# Nanobody variants against an antibiotic biosynthesis monooxygenase

Target, antibiotic biosynthesis monooxygenase from Actinomycetes: MIAQIVTLQVRPGELDGFTAAIAENAAASVATEDGCLQFDVVATAADDHSFVLYERYTDEAALAAHRATDHFARWTRAVGRYVVDGSKVNTVGTVTVHRG

Starting nanobody, numbered sequentially along the chain: EVQLLESGGGEVQPGGSLRLSCAASGFTLDDYVMSWYRQAPGKQREWVSTIEINGDTYYAESVKGRFTISRDNAKNTLYLQMSSLRAEDTAVYYCARNGYEFGTFPEGTPRLVWGQGTLVTVKP

Structure prediction before any mutation:
Amino acid sequence: MIAQIVTLQVRPGELDGFTAAIAENAAASVATEDGCLQFDVVATAADDHSFVLYERYTDEAALAAHRATDHFARWTRAVGRYVVDGSKVNTVGTVTVHRG
Amino acid sequence: EVQLLESGGGEVQPGGSLRLSCAASGFTLDDYVMSWYRQAPGKQREWVSTIEINGDTYYAESVKGRFTISRDNAKNTLYLQMSSLRAEDTAVYYCARNGYEFGTFPEGTPRLVWGQGTLVTVKP
Repeated sequence: MIAQIVTLQVRPGELDGFTAAIAENAAASVATEDGCLQFDVVATAADDHSFVLYERYTDEAALAAHRATDHFARWTRAVGRYVVDGSKVNTVGTVTVHRG
Repeated sequence: EVQLLESGGGEVQPGGSLRLSCAASGFTLDDYVMSWYRQAPGKQREWVSTIEINGDTYYAESVKGRFTISRDNAKNTLYLQMSSLRAEDTAVYYCARNGYEFGTFPEGTPRLVWGQGTLVTVKP
């Protein structure tokens, strides 16, 4: 079981567009991908334009399958429009302790 | 017609390097998420690397630090630079485009478009 943790900054004035785009990607990921176990979108307490995505997948192949979907392709186009260039950082790791 | 044509495979010594190319036609390559996959004899096809529309890159742990995915949008061509090759990298390598097509539904099922593959053999 692996997690992808994404941190990003939303461009000024783009919060509504960003929220709609990530909500679509999160919903479609959980609903349609057998290997997507969780997809949380977190607004950080320090800044209303800073977000963390917490995603869990069954394995590396499941994360690769996520990146092959049409809803992921739409999300990556939305990143170019709504997210500050260079602010999106992805960290992938193995989940060593999980309590749901 | 959408086509992907891989080239650049061949025989190489362990520790050697190869650069694979995937010429795309019938679509604009940087409008899509592009990937490399490979299939060793008797094994399932496995993911190697992905480049997002925005240019972010991702690699399987087995190849991280040794392989580099890139694209040349002027030539409509995807590349995989492979270095420090090992015997376990022996496989047929496939270029793949995500299956998003204008007007297509239903949502949710990935539909990869595949090339025909190019063989990489790393000698023992």

All structures and outcomes here are computed, and none has been checked by experiment.

## Y58Q

The edit Y58Q is expected to hurt. In the starting nanobody, our first template, Y58 of CDR2 lies against target R67 and hydrogen-bonds to target K88 and N90. Glutamine can still hydrogen-bond, yet the candidate has no reliable pose, which suggests that the ring's surface or reach matters.

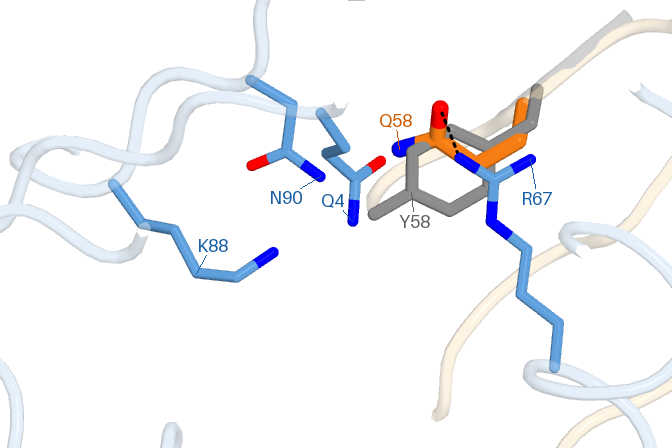
Y58Q beside target R67, K88 and N90, with the old side chain gray, the new one orange and target residues blue. These views use one predicted model apiece and draw its polar contacts as dashes; some don't hold up in repeat predictions, and the text doesn't count them.

## Y100N/P110I

Together, Y100N and P110I in CDR3 are computed to be unfavorable. The template's Y100 rests on target D70, while its P110 grazes target A65 and A68. The candidate cannot be placed with confidence, and losing either the aromatic surface or proline's rigidity could be responsible.

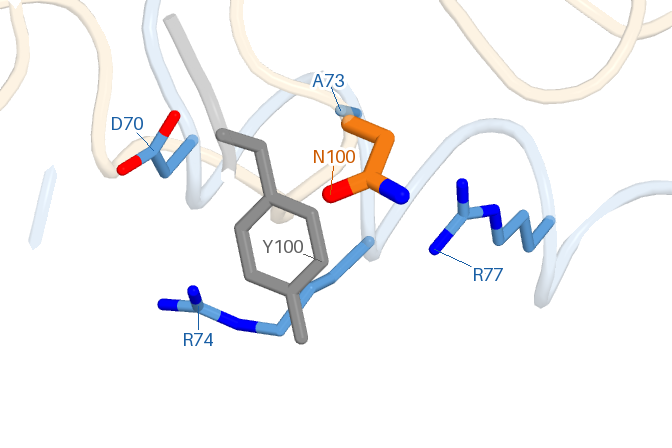
Y100N overlaid on the template pose, near target D70, A73, R74 and R77.

## N98T/E107Y/G108Y

N98T/E107Y/G108Y is expected to hurt. In the template's CDR3, N98 contacts target A68 and G108 skims target T32 and T69. Binder E107 hydrogen-bonds to target H71 and pairs with target R74. Tyrosine would relieve its repulsion with target D70 but sacrifice that salt bridge, and no dependable pose emerges.

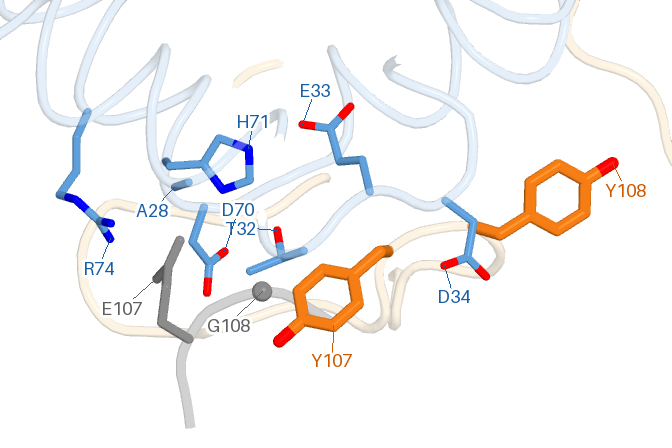
E107Y/G108Y overlaid on the template pose, near target T32, D70, H71 and R74.

## G99N/Y100N/L112M

The computed effect of G99N/Y100N/L112M is unfavorable. These CDR3 residues gather around target A68 and D70: binder L112 meets the former, Y100 the latter, and G99 brushes both. With the candidate's placement uncertain, the contacts cannot tell us which edit is costly.

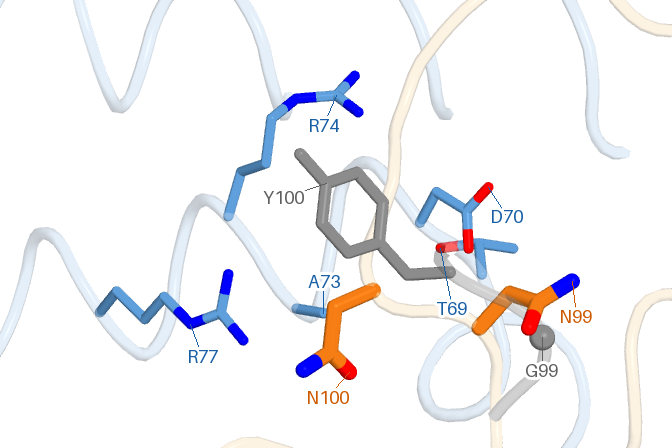
G99N/Y100N overlaid on the template pose, near target T69, D70 and A73.

## Y58R/P110K

Adding two positive charges through Y58R/P110K is expected to hurt. Arginine replaces the ring lying against target R67 and near K88, so repulsion is plausible, while lysine replaces a compact proline beside two target alanines. There is no trustworthy pose to check either idea, and the starting nanobody remains the template.

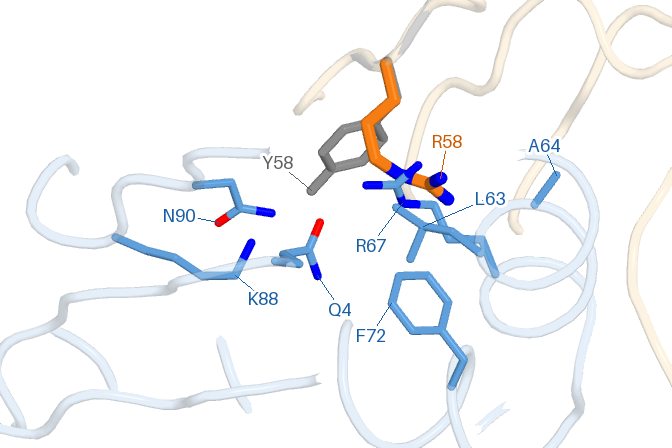
Y58R overlaid on the template pose, near target R67, K88 and N90.

## L112F

L112F in CDR3 is computed to be strongly favorable and gives us a new template. Like leucine, phenylalanine sits against target A68, but its flat ring may cover that methyl group better. Two hydrogen bonds also appear elsewhere, from binder E52 to target T76 and from binder N98 to the backbone of target R67, suggesting a better-seated interface.

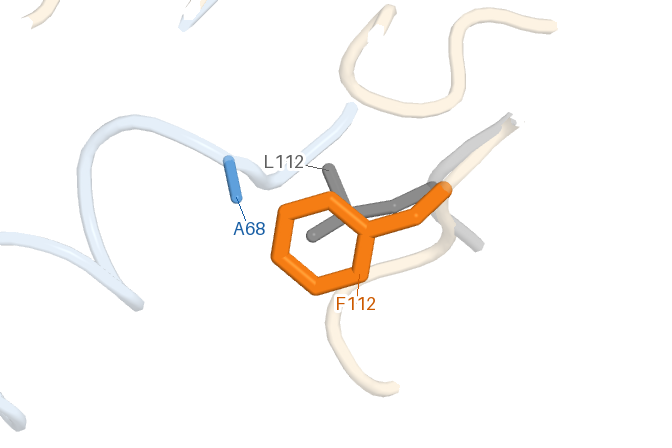
L112F beside target A68.

## D56W/F105Y/R111H

D56W/F105Y/R111H is expected to hurt badly. The template has salt bridges from D56 in CDR2 to target K88 and from R111 in CDR3 to target D70, while its F105 leans on target E24 and A28. The candidate finds no convincing pose, perhaps because tryptophan and a mostly neutral histidine cannot sustain those charge pairs.

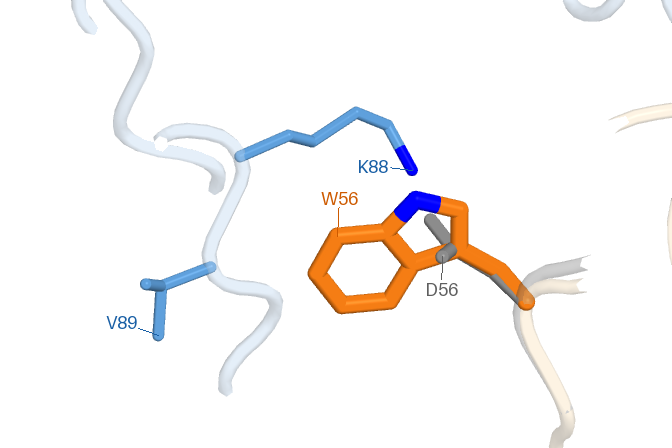
D56W overlaid on the template pose, near target K88 and V89.

## D31L/G99T/E107Y

The candidate D31L/G99T/E107Y is computed to be very unfavorable. In the template, D31 of CDR1 has a backbone hydrogen bond to target R77, G99 skirts target A68 to D70, and E107 pairs with target R74. Leucine could keep a backbone bond, so crowding or the lost salt bridge seems likelier, though the new pose is unresolved.

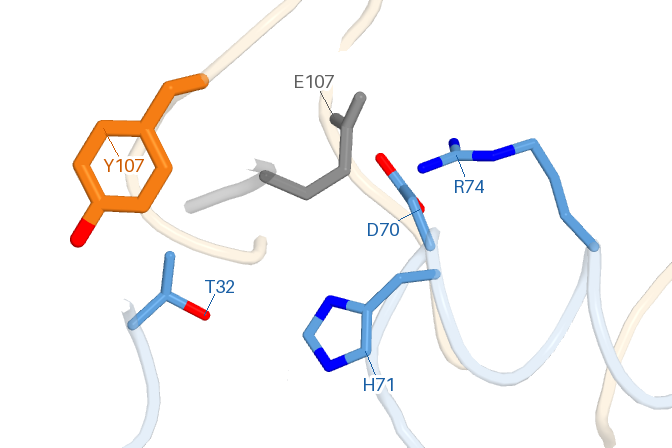
E107Y overlaid on the template pose, near target D70, H71 and R74.

## N98G/Y100S/P110Y

N98G/Y100S/P110Y is expected to help greatly and becomes the template. Binder G98 gives up the hydrogen bond to target R67 and most of the contact with A68. Binder S100 keeps a backbone bond to target D70 but releases R77, and position 110 trades target A65 for T69.

The nanobody also shifts. Its V33 moves from target F72 to A68, its E52 gains target R67 and its N54 gains target T76, while its D31 and E52 lose their hydrogen bonds to target R77 and T76, respectively. Smaller residues at 98 and 100 may let CDR3 settle better, but no edit is tested alone.

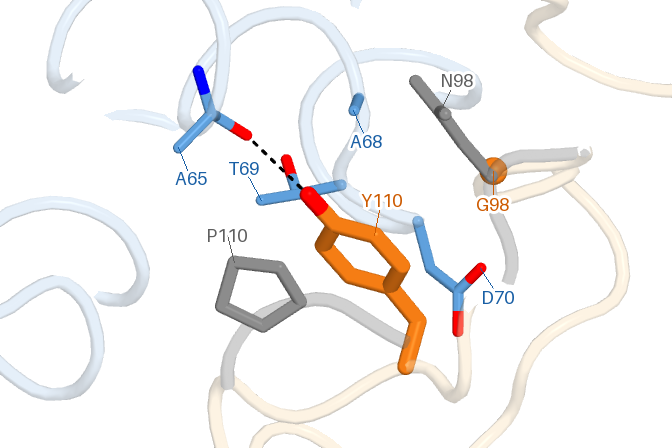
N98G/P110Y near target A65, A68, T69 and D70, with the old binder overlaid on the new pose.

## G99Q/S100L/Y110Q

For G99Q/S100L/Y110Q, the computed result is strongly unfavorable. The template's G99 and S100 use their backbones to hydrogen-bond to target A68 and D70, and its Y110 covers target T69. Larger side chains at 99 and 100 could obstruct that close approach, although the candidate's placement is too uncertain to show it.

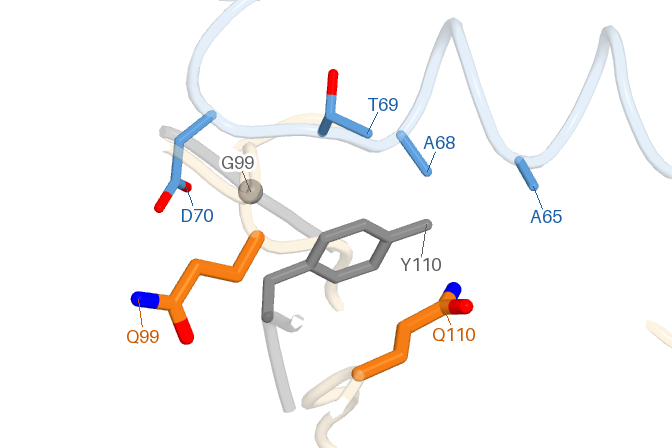
G99Q/Y110Q overlaid on the template pose, near target A68, T69 and D70.

## Y58T/G99K/E101Y

We expect Y58T/G99K/E101Y to hurt considerably. It removes the ring on target R67, the glycine bonded to target A68, and a CDR3 glutamate that lies along target A73, R74 and R77 and forms a salt bridge with R77. Any of these losses might explain the absence of a reliable pose.

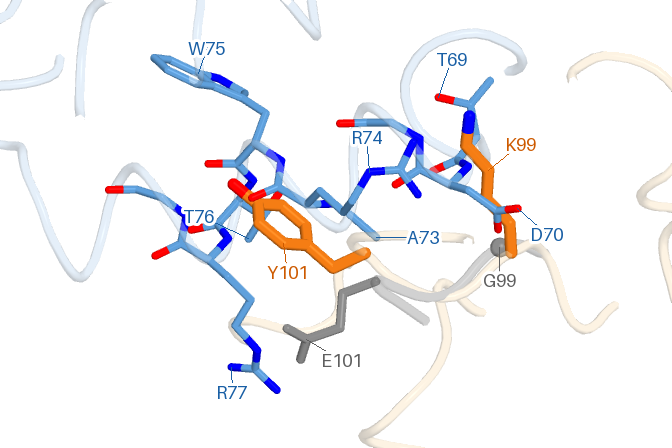
G99K/E101Y overlaid on the template pose, near target D70, A73, R74 and R77.

## E52L/Y110P

E52L/Y110P is computed to be favorable, and both edits pass into the template. In CDR2, E52 contacts target R67 and F72, whereas leucine keeps only F72, a natural partner for a nonpolar side chain. The restored proline leaves target T69 for A65 and A68. Either hydrophobic match could supply the gain.

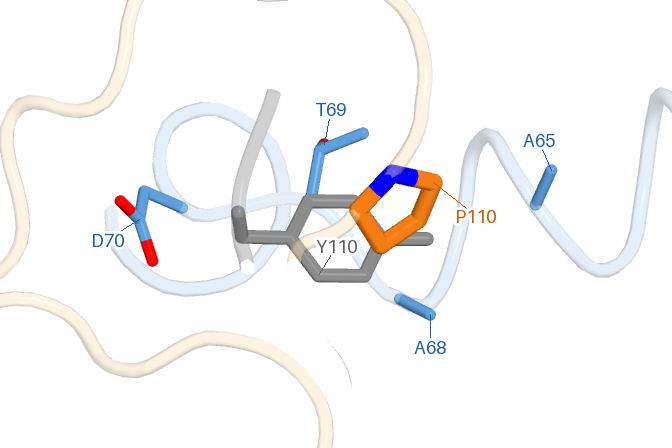
Y110P beside target A65, A68, T69 and D70.

## Y59K/S100K/G108K

The three lysines of Y59K/S100K/G108K are expected to hurt severely. The template's Y59 brushes target E60, while its S100 and G108 make backbone hydrogen bonds to target D70 and T32. The pose shifts, leaving binder K59 and K100 without stable partners and K108 just reaching the target's terminal G100. Binder E101 also loses target A73. Added bulk or charge may displace CDR3.

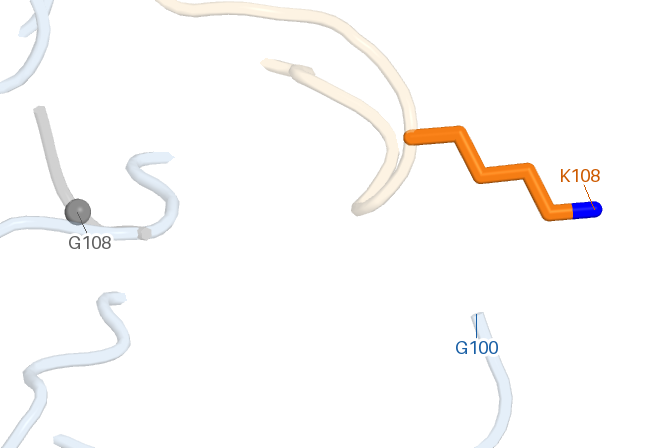
G108K near target G100, with the old binder overlaid on the new pose.

## I53L/G99K

Pairing I53L with G99K is computed to be highly unfavorable. The template's I53, in CDR2, fits against target A73, T76 and R77, and its G99 bonds backbone to backbone with target A68. No credible pose results. Lysine is the more drastic change, but leucine's different branching could also matter.

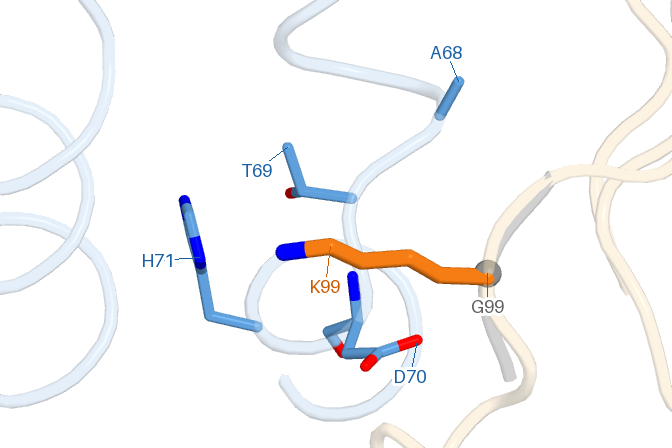
G99K overlaid on the template pose, near target A68, T69, D70 and H71.

## V33E/S100Y/E101Y

V33E/S100Y/E101Y is expected to hurt a great deal. It puts a charge where V33 of CDR1 meets target A68, enlarges the serine bonded to target D70, and removes the acid paired with target R77. The new contacts are uncertain, but earlier templates accommodate Y100, so its bulk need not be the cause.

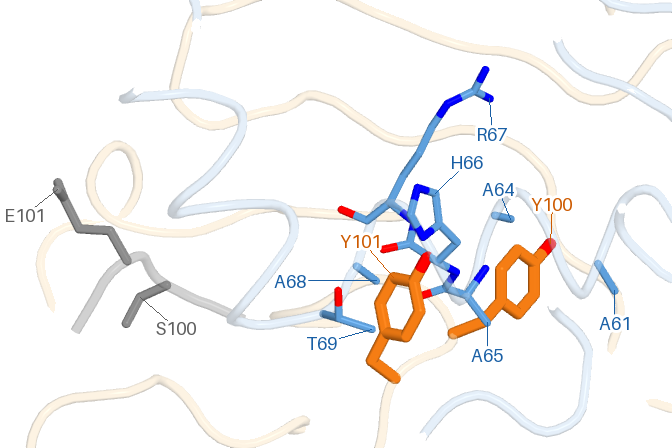
S100Y/E101Y overlaid on the template pose, with target A64, A65, R67, A68 and T69.

## Y58R/S100R

With Y58R/S100R, the computed effect is very unfavorable. The template's Y58 lies on target R67 and hydrogen-bonds to target N90, while its S100 bonds to target D70. Arginine at 58 might be repelled by R67, and any attraction between the other arginine and D70 does not yield a dependable pose.

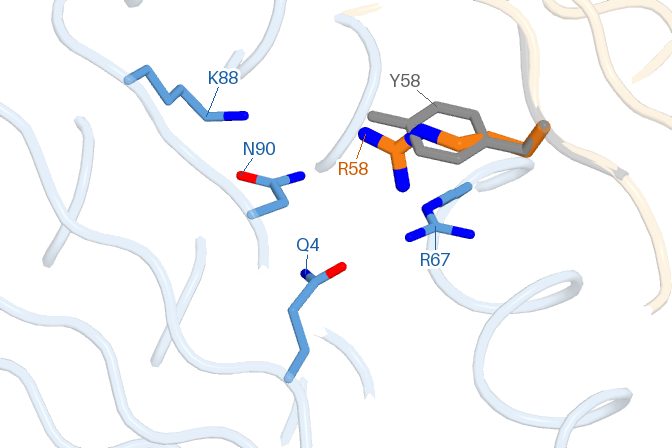
Y58R overlaid on the template pose, near target R67, K88 and N90.

## E52L/N98G/Y100S/L112F

The best candidate overall carries E52L/N98G/Y100S/L112F. It is computed to be far more favorable than the start, with a confidently predicted interface.

Its sequence: EVQLLESGGGEVQPGGSLRLSCAASGFTLDDYVMSWYRQAPGKQREWVSTILINGDTYYAESVKGRFTISRDNAKNTLYLQMSSLRAEDTAVYYCARGGSEFGTFPEGTPRFVWGQGTLVTVKP

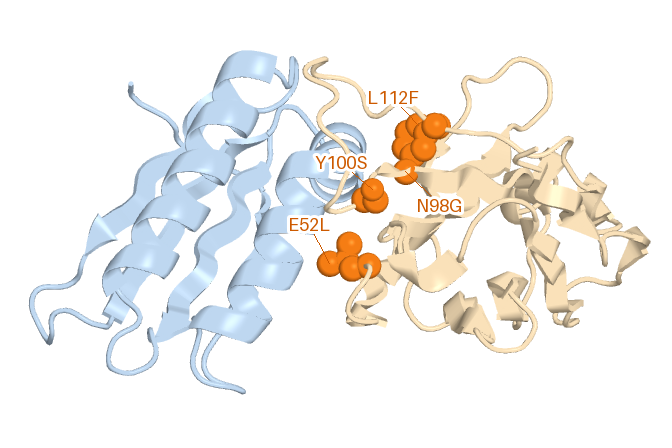
The whole complex, with the target pale blue, the binder pale orange and the E52L/N98G/Y100S/L112F side chains as orange spheres.

The predictions favor nonpolar cover for the target's helical surface. Binder V33, P110 and F112 surround target A68, and phenylalanine at 112 is the only gain traced to a single edit. Binder L52 meets target F72, I53 lies on target A73, T76 and R77, and framework W47 rests on target E60 and A64. Beside target R67 and N90, tyrosine is preferred at binder position 58.

In CDR3, they favor small residues at 98 to 100 and 108, with G99, S100 and G108 offering backbone hydrogen bonds to target A68, D70 and T32, and an acid at 101 facing target R77. They argue against replacing Y58, enlarging G99, removing salt bridges or adding lysine and arginine at this interface, although most of those warnings rest on edits made in combination.